Substitutions in a nanobody designed against pyridoxamine 5'-phosphate oxidase

Target, pyridoxamine 5'-phosphate oxidase (possibly one domain of it): MASDDAWRFLEHTRFGRLALSVANEPDIFPINYLAHDGKLLIRTNPGTKLAELTINDTVAFEIDGLAENEAWSVVLKGTARVLESQTEIDAASELPLAPWLKTLKYTFVEITPSSVRGIRFELGTEPERF

Starting nanobody: EVQLVESGGGLVQAGGSLRLSCAASGFTFSSYPMYWYRQAPGKQRVVVASIAASGSTLYSNSVKGRFTISRDNAKNTVYLQMNSLKPEDTAVYYCARQTLTGGRLGYHWGQGTQVTVSS

A model of the two together, with the target as the first chain:
Amino acid sequence: MASDDAWRFLEHTRFGRLALSVANEPDIFPINYLAHDGKLLIRTNPGTKLAELTINDTVAFEIDGLAENEAWSVVLKGTARVLESQTEIDAASELPLAPWLKTLKYTFVEITPSSVRGIRFELGTEPERF
Amino acid sequence: EVQLVESGGGLVQAGGSLRLSCAASGFTFSSYPMYWYRQAPGKQRVVVASIAASGSTLYSNSVKGRFTISRDNAKNTVYLQMNSLKPEDTAVYYCARQTLTGGRLGYHWGQGTQVTVSS
Repeated sequence: MASDDAWRFLEHTRFGRLALSVANEPDIFPINYLAHDGKLLIRTNPGTKLAELTINDTVAFEIDGLAENEAWSVVLKGTARVLESQTEIDAASELPLAPWLKTLKYTFVEITPSSVRGIRFELGTEPERF
Repeated sequence: EVQLVESGGGLVQAGGSLRLSCAASGFTFSSYPMYWYRQAPGKQRVVVASIAASGSTLYSNSVKGRFTISRDNAKNTVYLQMNSLKPEDTAVYYCARQTLTGGRLGYHWGQGTQVTVSS
């Protein structure tokens, strides 16, 4: 799967799985995200593990699905940073993310991809065993 | 609450056309990708086409070139134009939106609309 095709799959989902590691302890959790301007944007509450990421923290992100007689998977690797400038926060707040209460403060995390890889494979019969 | 209501299914001869509609309510429709799935008799429900909030489209290989997904954000409606229908397109067609409830990924589904293509 070409990287342009893999990116189109990222535009067609709003939820995926984020993998990160803190103090060599890996964690995976589902997140709401937006693929925008070649990056992923995540809105989260302050104080979450995701909101505690430092600049250039390495992450992986995964989505997958089924089509007729096919499965596909997209894995993105990249670095996460918490948006700290008010200009960036204001711009992120204008994007079409899920509705949120205006009285809550949000943390935005941007993931800059270093690689985006996708596979498609046909669901088929396993080889016969002897 | 999220509601998705499909319509436009029916019986059609091979080579014919149908247009499915899905009326959506209970969420900010314009901000979500939308999907058409289908479930043929005895088979699993599988994605046929999707349309991003941006209008970008994706199709399964079995329908590419024959089916067209579109959306009208002013009417909160997603469409599936199905041309050059084949008997193997016979299925219940479902409109869907992704959801994340209690930390679990899933879908909101419509009730489905039957499409039957006779040879």

Residues are numbered sequentially along each chain, not by an antibody scheme. The site on the target took in a helix bearing Arg8, Phe9, Glu11 and His12, the loop residues Thr13 and Arg14, and a strand surface around Phe15 and Pro30. The nanobody's CDR2 lay against the helix, CDR1 followed the stretch from His12 to Phe15 and reached Pro96, and CDR3 covered Phe15 and Pro30. Framework residues met target Ala67, Glu68 and Glu70.

All structures and outcomes here were computed, and none was checked by experiment. Each variant was built from, and compared with, the parent, meaning the best design up to that point.

1. The substitution p.Leu58Val greatly reduced predicted binding. In the parent, Leu58 of CDR2 rested against target Arg8, Phe9 and His12, whereas the variant could not be placed reliably on the target. Valine is also hydrophobic, but it is shorter and branches nearer the backbone, so it may have failed to reach the helix.

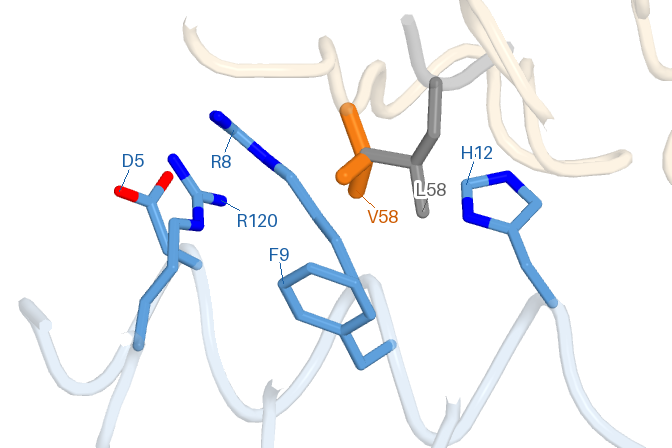
Close-up of p.Leu58Val, with the old side chain in gray, the new one in orange and target residues, including Arg8, Phe9 and His12, in blue. Throughout, dashed lines are the polar contacts of just the one model drawn; the text goes by what most predictions agree on, which may be fewer bonds.

2. The pair p.Ile51Tyr + p.Ser56Arg gave a large predicted loss. In CDR2, Ile51 had only grazed target His12, while Ser56 had hydrogen-bonded to it through both backbone and side chain. No dependable complex emerged. A long, positive arginine may have been unwelcome near target Arg8, or tyrosine may have distorted the loop, but their effects could not be separated.

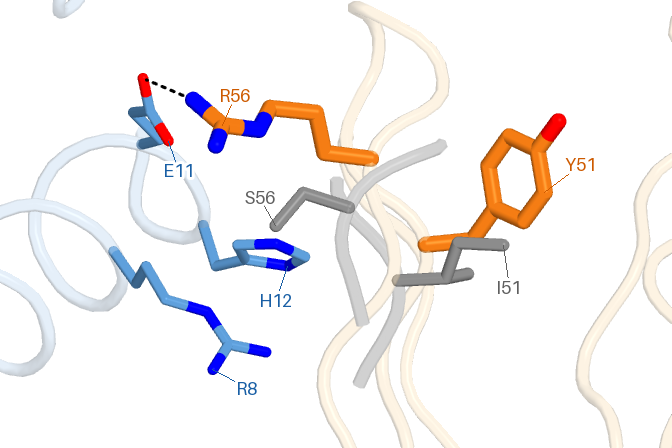
The p.Ile51Tyr + p.Ser56Arg substitutions beside target Arg8, Glu11 and His12.

3. With p.Leu58Met, predicted binding was improved. Methionine touched the same target residues as leucine had, Arg8, Phe9 and His12, so no new partner explained the gain. Its longer, unbranched side chain plausibly followed the helix surface more closely. This variant became the parent.

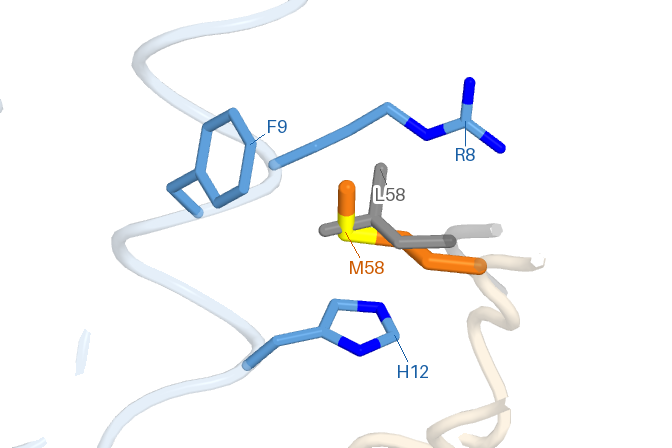
The p.Leu58Met substitution with target Arg8, Phe9 and His12.

4. In CDR3, p.Gly103Met left predicted binding essentially unchanged. Glycine had scarcely reached target Pro30, and methionine lay against both Phe29 and Pro30. The added contact brought no evident benefit, perhaps because ordering a flexible side chain offset it. The parent kept Gly103.

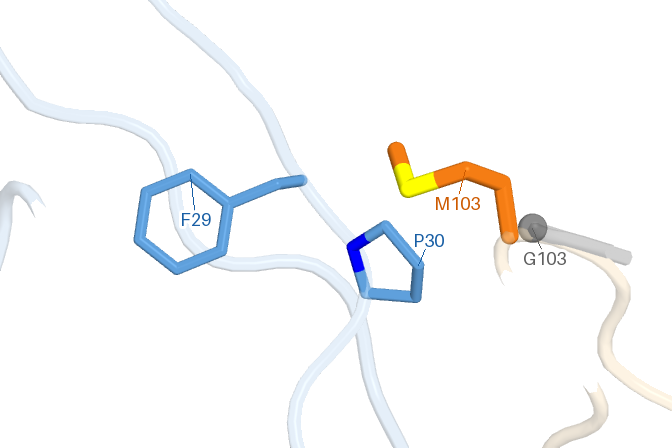
The p.Gly103Met substitution with target Phe29 and Pro30.

5. The substitution p.Thr57Lys made no appreciable difference to predicted binding. The backbone of Thr57 in CDR2 had hydrogen-bonded to target Arg8, while lysine only brushed Arg8 and His12. That bond therefore seemed dispensable in this setting. Thr57 was retained.

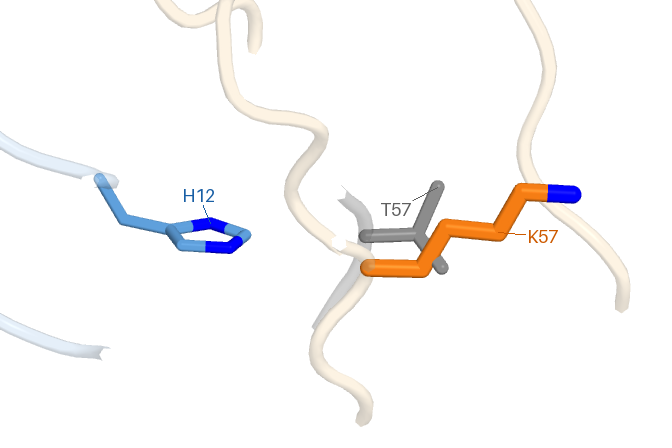
The p.Thr57Lys substitution near target His12.

6. The substitution p.Leu105Ile produced a predicted gain. In the parent, this CDR3 leucine sat against target Phe15; isoleucine held that contact and added Gly16. The two side chains are equal in size and differ in branching, which suggested a better match of shape to the strand. Ile105 was carried forward with Met58.

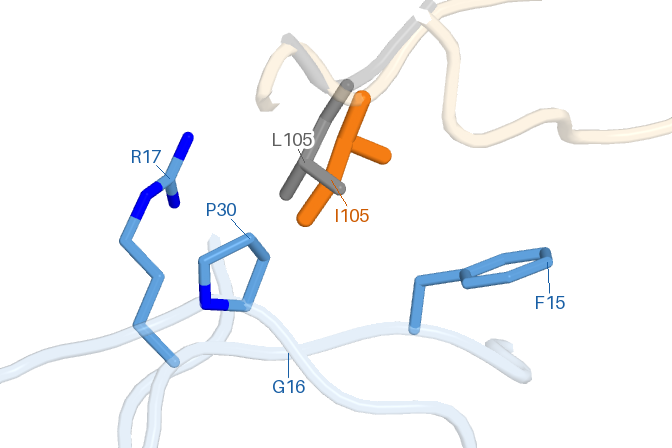
The p.Leu105Ile substitution with target Phe15, Gly16, Arg17 and Pro30.

7. Together, p.Ala53Ile + p.Ser56Asp improved predicted binding. In CDR2, Ala53 had lacked a consistent partner, and isoleucine reached the nonpolar ring of target Pro96. Asp56 preserved serine's hydrogen bonds to target His12 and added a salt bridge to Arg8, although it also lay near the negative charge of Glu11. Elsewhere, binder Ile105 gained contact with target Arg17. Either substitution, or both, could have supplied the benefit, and both entered the parent.

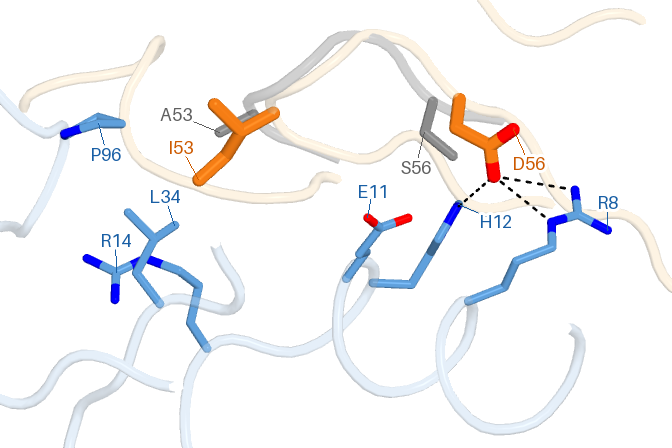
The p.Ala53Ile + p.Ser56Asp substitutions among target residues including Arg8, Glu11, His12 and Pro96.

8. With p.Leu100Arg, predicted binding was sharply reduced. Leu100 of CDR3 had covered target Phe15 and Pro30, and the variant had no convincing bound arrangement. The likely difficulty was placing a charged group, which favors water or an acidic partner, against nonpolar rings.

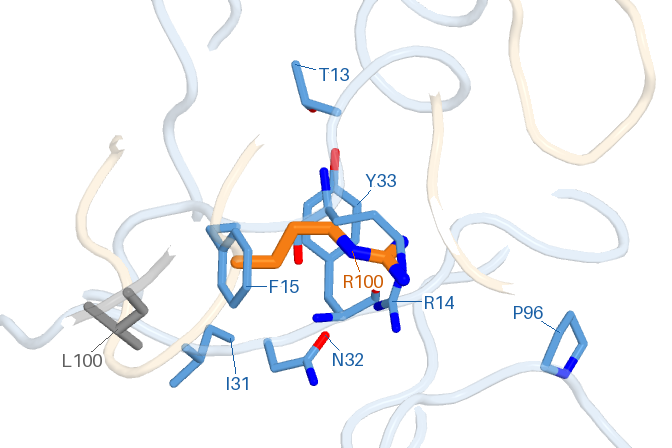
The p.Leu100Arg variant overlaid on the parent's pose, with target residues including Arg14, Phe15 and Ile31.

9. The substitution p.Met58Gln caused a large predicted loss. Methionine had nestled against target Arg8, Phe9 and His12; with glutamine, the nanobody's placement became uncertain. Glutamine has similar reach but a polar amide tip. Taken with the valine and leucine results, this suggested that the position needed both length and hydrophobicity.

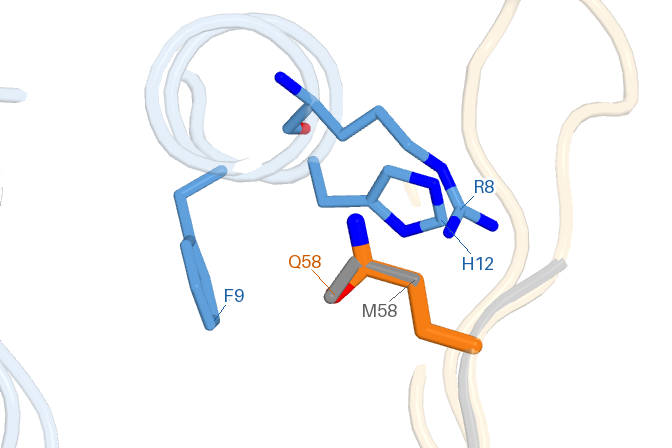
The p.Met58Gln variant overlaid on the parent's pose, with target Arg8, Phe9 and His12.

10. Combining p.Tyr32Lys + p.Leu100Tyr greatly reduced predicted binding. Binder Tyr32 in CDR1 and Leu100 in CDR3 had both leaned on target Phe15, with Leu100 also meeting Pro30. The variant yielded no trustworthy complex. Lysine may have removed useful aromatic packing, and tyrosine may have been too large for leucine's space, but neither was tested alone.

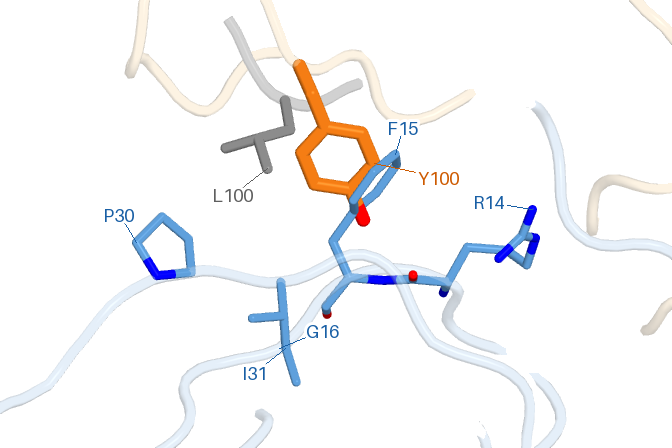
The p.Leu100Tyr substitution, with the variant overlaid on the parent's pose, near target residues including Phe15 and Pro30.

11. After p.Thr99Ser, predicted binding stayed about the same. Both residues made only glancing contact with target Phe15, so threonine's extra methyl group probably contributed little at this CDR3 position. The parent kept Thr99.

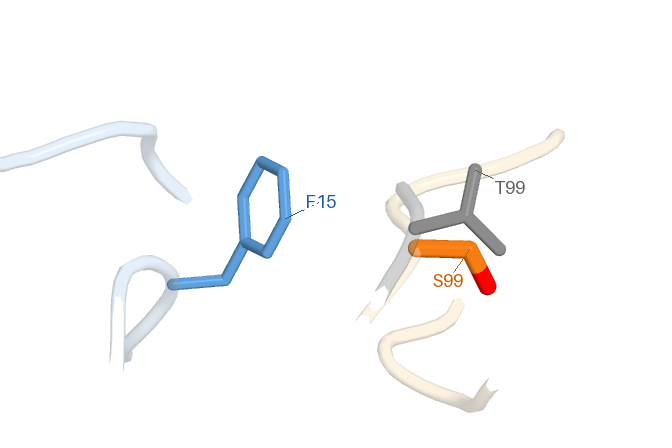
The p.Thr99Ser substitution near target Phe15.

12. In CDR2, p.Ala52Phe led to a large predicted loss. Alanine's methyl group had sat directly against target His12, and the variant found no well-defined position on the target. There was probably too little room for a phenyl ring so close to the helix.

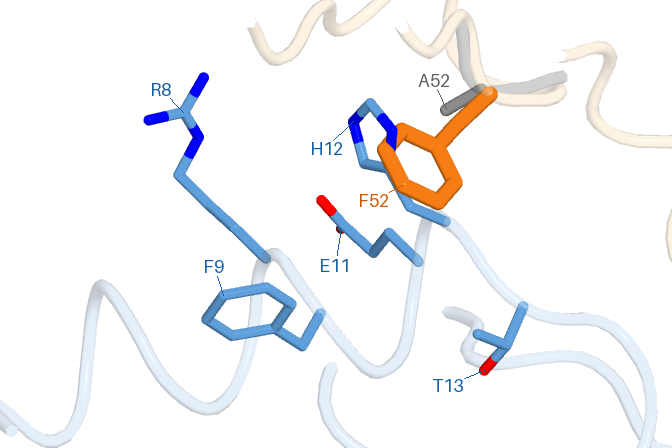
The p.Ala52Phe variant overlaid on the parent's pose, with target Arg8, Phe9, Glu11, His12 and Thr13.

13. With p.Asp56Trp, predicted binding was strongly reduced. Tryptophan lay against target Arg8 and His12 and kept the backbone hydrogen bond to His12, but the salt bridge and side-chain hydrogen bond disappeared. Binder Thr57 also lost its bond to target Arg8. New contacts, from binder Tyr32 to target Arg14 and binder Ser60 to target Glu68, did not compensate, nor did removing the charge near target Glu11. Since serine and aspartate had both served here, a small side chain able to hydrogen-bond to His12 appeared to matter.

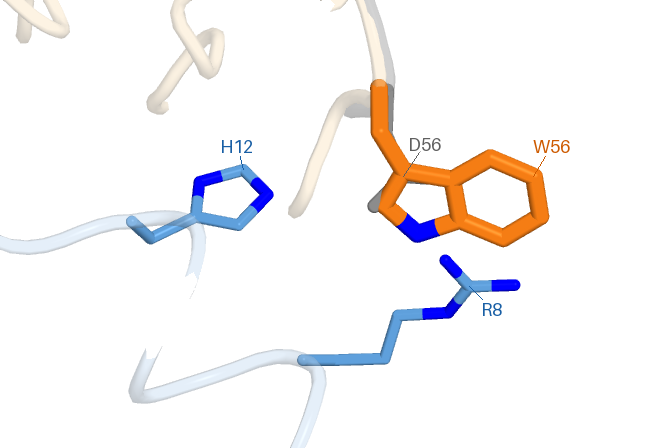
The p.Asp56Trp substitution with target Arg8 and His12.

14. The pair p.Ser50Asp + p.Ile53Arg brought a steep predicted loss. In CDR2, Ser50 had hydrogen-bonded to target His12 and Ile53 had touched target Pro96. The variant's complex was too uncertain to interpret. Aspartate may have buried an unpaired charge, or arginine may have been repelled by target Arg14; the cause remained unresolved.

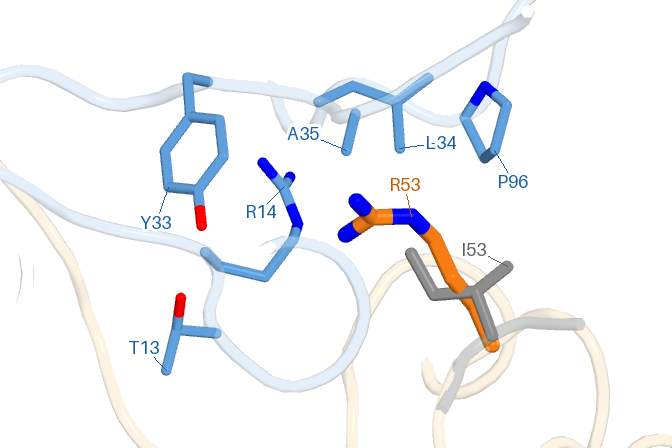
The p.Ile53Arg substitution, with the variant overlaid on the parent's pose, near target residues including Arg14, Leu34 and Pro96.

15. In CDR1, p.Pro33Asn greatly reduced predicted binding. Proline had fitted against target His12, Thr13 and Arg14, and no reliable binding mode was found with asparagine. The ring may have provided both a compact nonpolar surface and a backbone restraint that the flexible, polar replacement lacked.

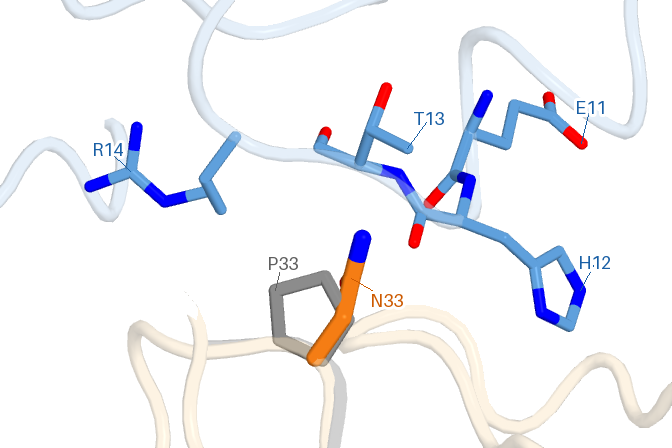
The p.Pro33Asn variant overlaid on the parent's pose, with target Glu11, His12, Thr13 and Arg14.

The best design overall was variant 7, which carried p.Ala53Ile + p.Ser56Asp + p.Leu58Met + p.Leu105Ile. Its predicted binding was greatly improved over the starting nanobody, and its interface was modelled with confidence.

Final nanobody: EVQLVESGGGLVQAGGSLRLSCAASGFTFSSYPMYWYRQAPGKQRVVVASIAISGDTMYSNSVKGRFTISRDNAKNTVYLQMNSLKPEDTAVYYCARQTLTGGRIGYHWGQGTQVTVSS

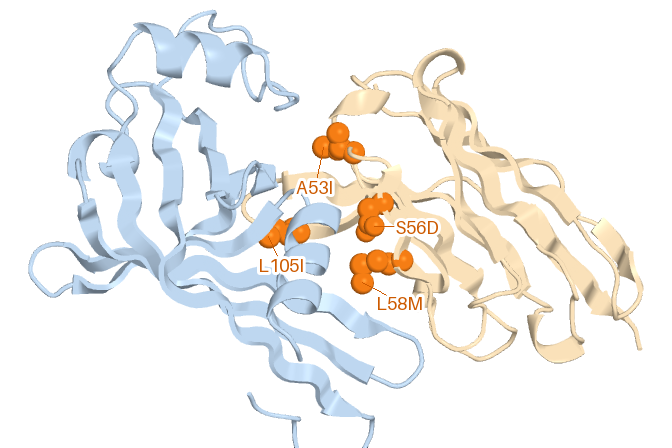
The whole final complex, with the target in pale blue, the nanobody in pale orange and the side chains that differ from the start as orange spheres.

Against this target, the predictions favored a binder that closely surrounded His12 and its helix. That meant a long hydrophobic side chain at binder position 58, best of those tried being methionine, a small one at 52, and proline at 33. Position 56 suited a small hydrogen-bonding residue, with aspartate also pairing with target Arg8, although its benefit was seen only alongside Ile53 against target Pro96. Binder Tyr35 and Ser50 supplied further hydrogen bonds to His12.

Around target Phe15 and Pro30, the predictions favored nonpolar packing from binder Leu100 and Ile105, with Tyr32 and Gln98 also meeting Phe15. The salt bridge from framework Arg38 to target Glu68 persisted but was never tested. Substitutions at binder positions 57, 99 and 103 offered no predicted advantage. The changes to avoid were bulky aromatics at 52 or 56, a short or polar side chain at 58, a positive charge at 100, and asparagine in place of Pro33.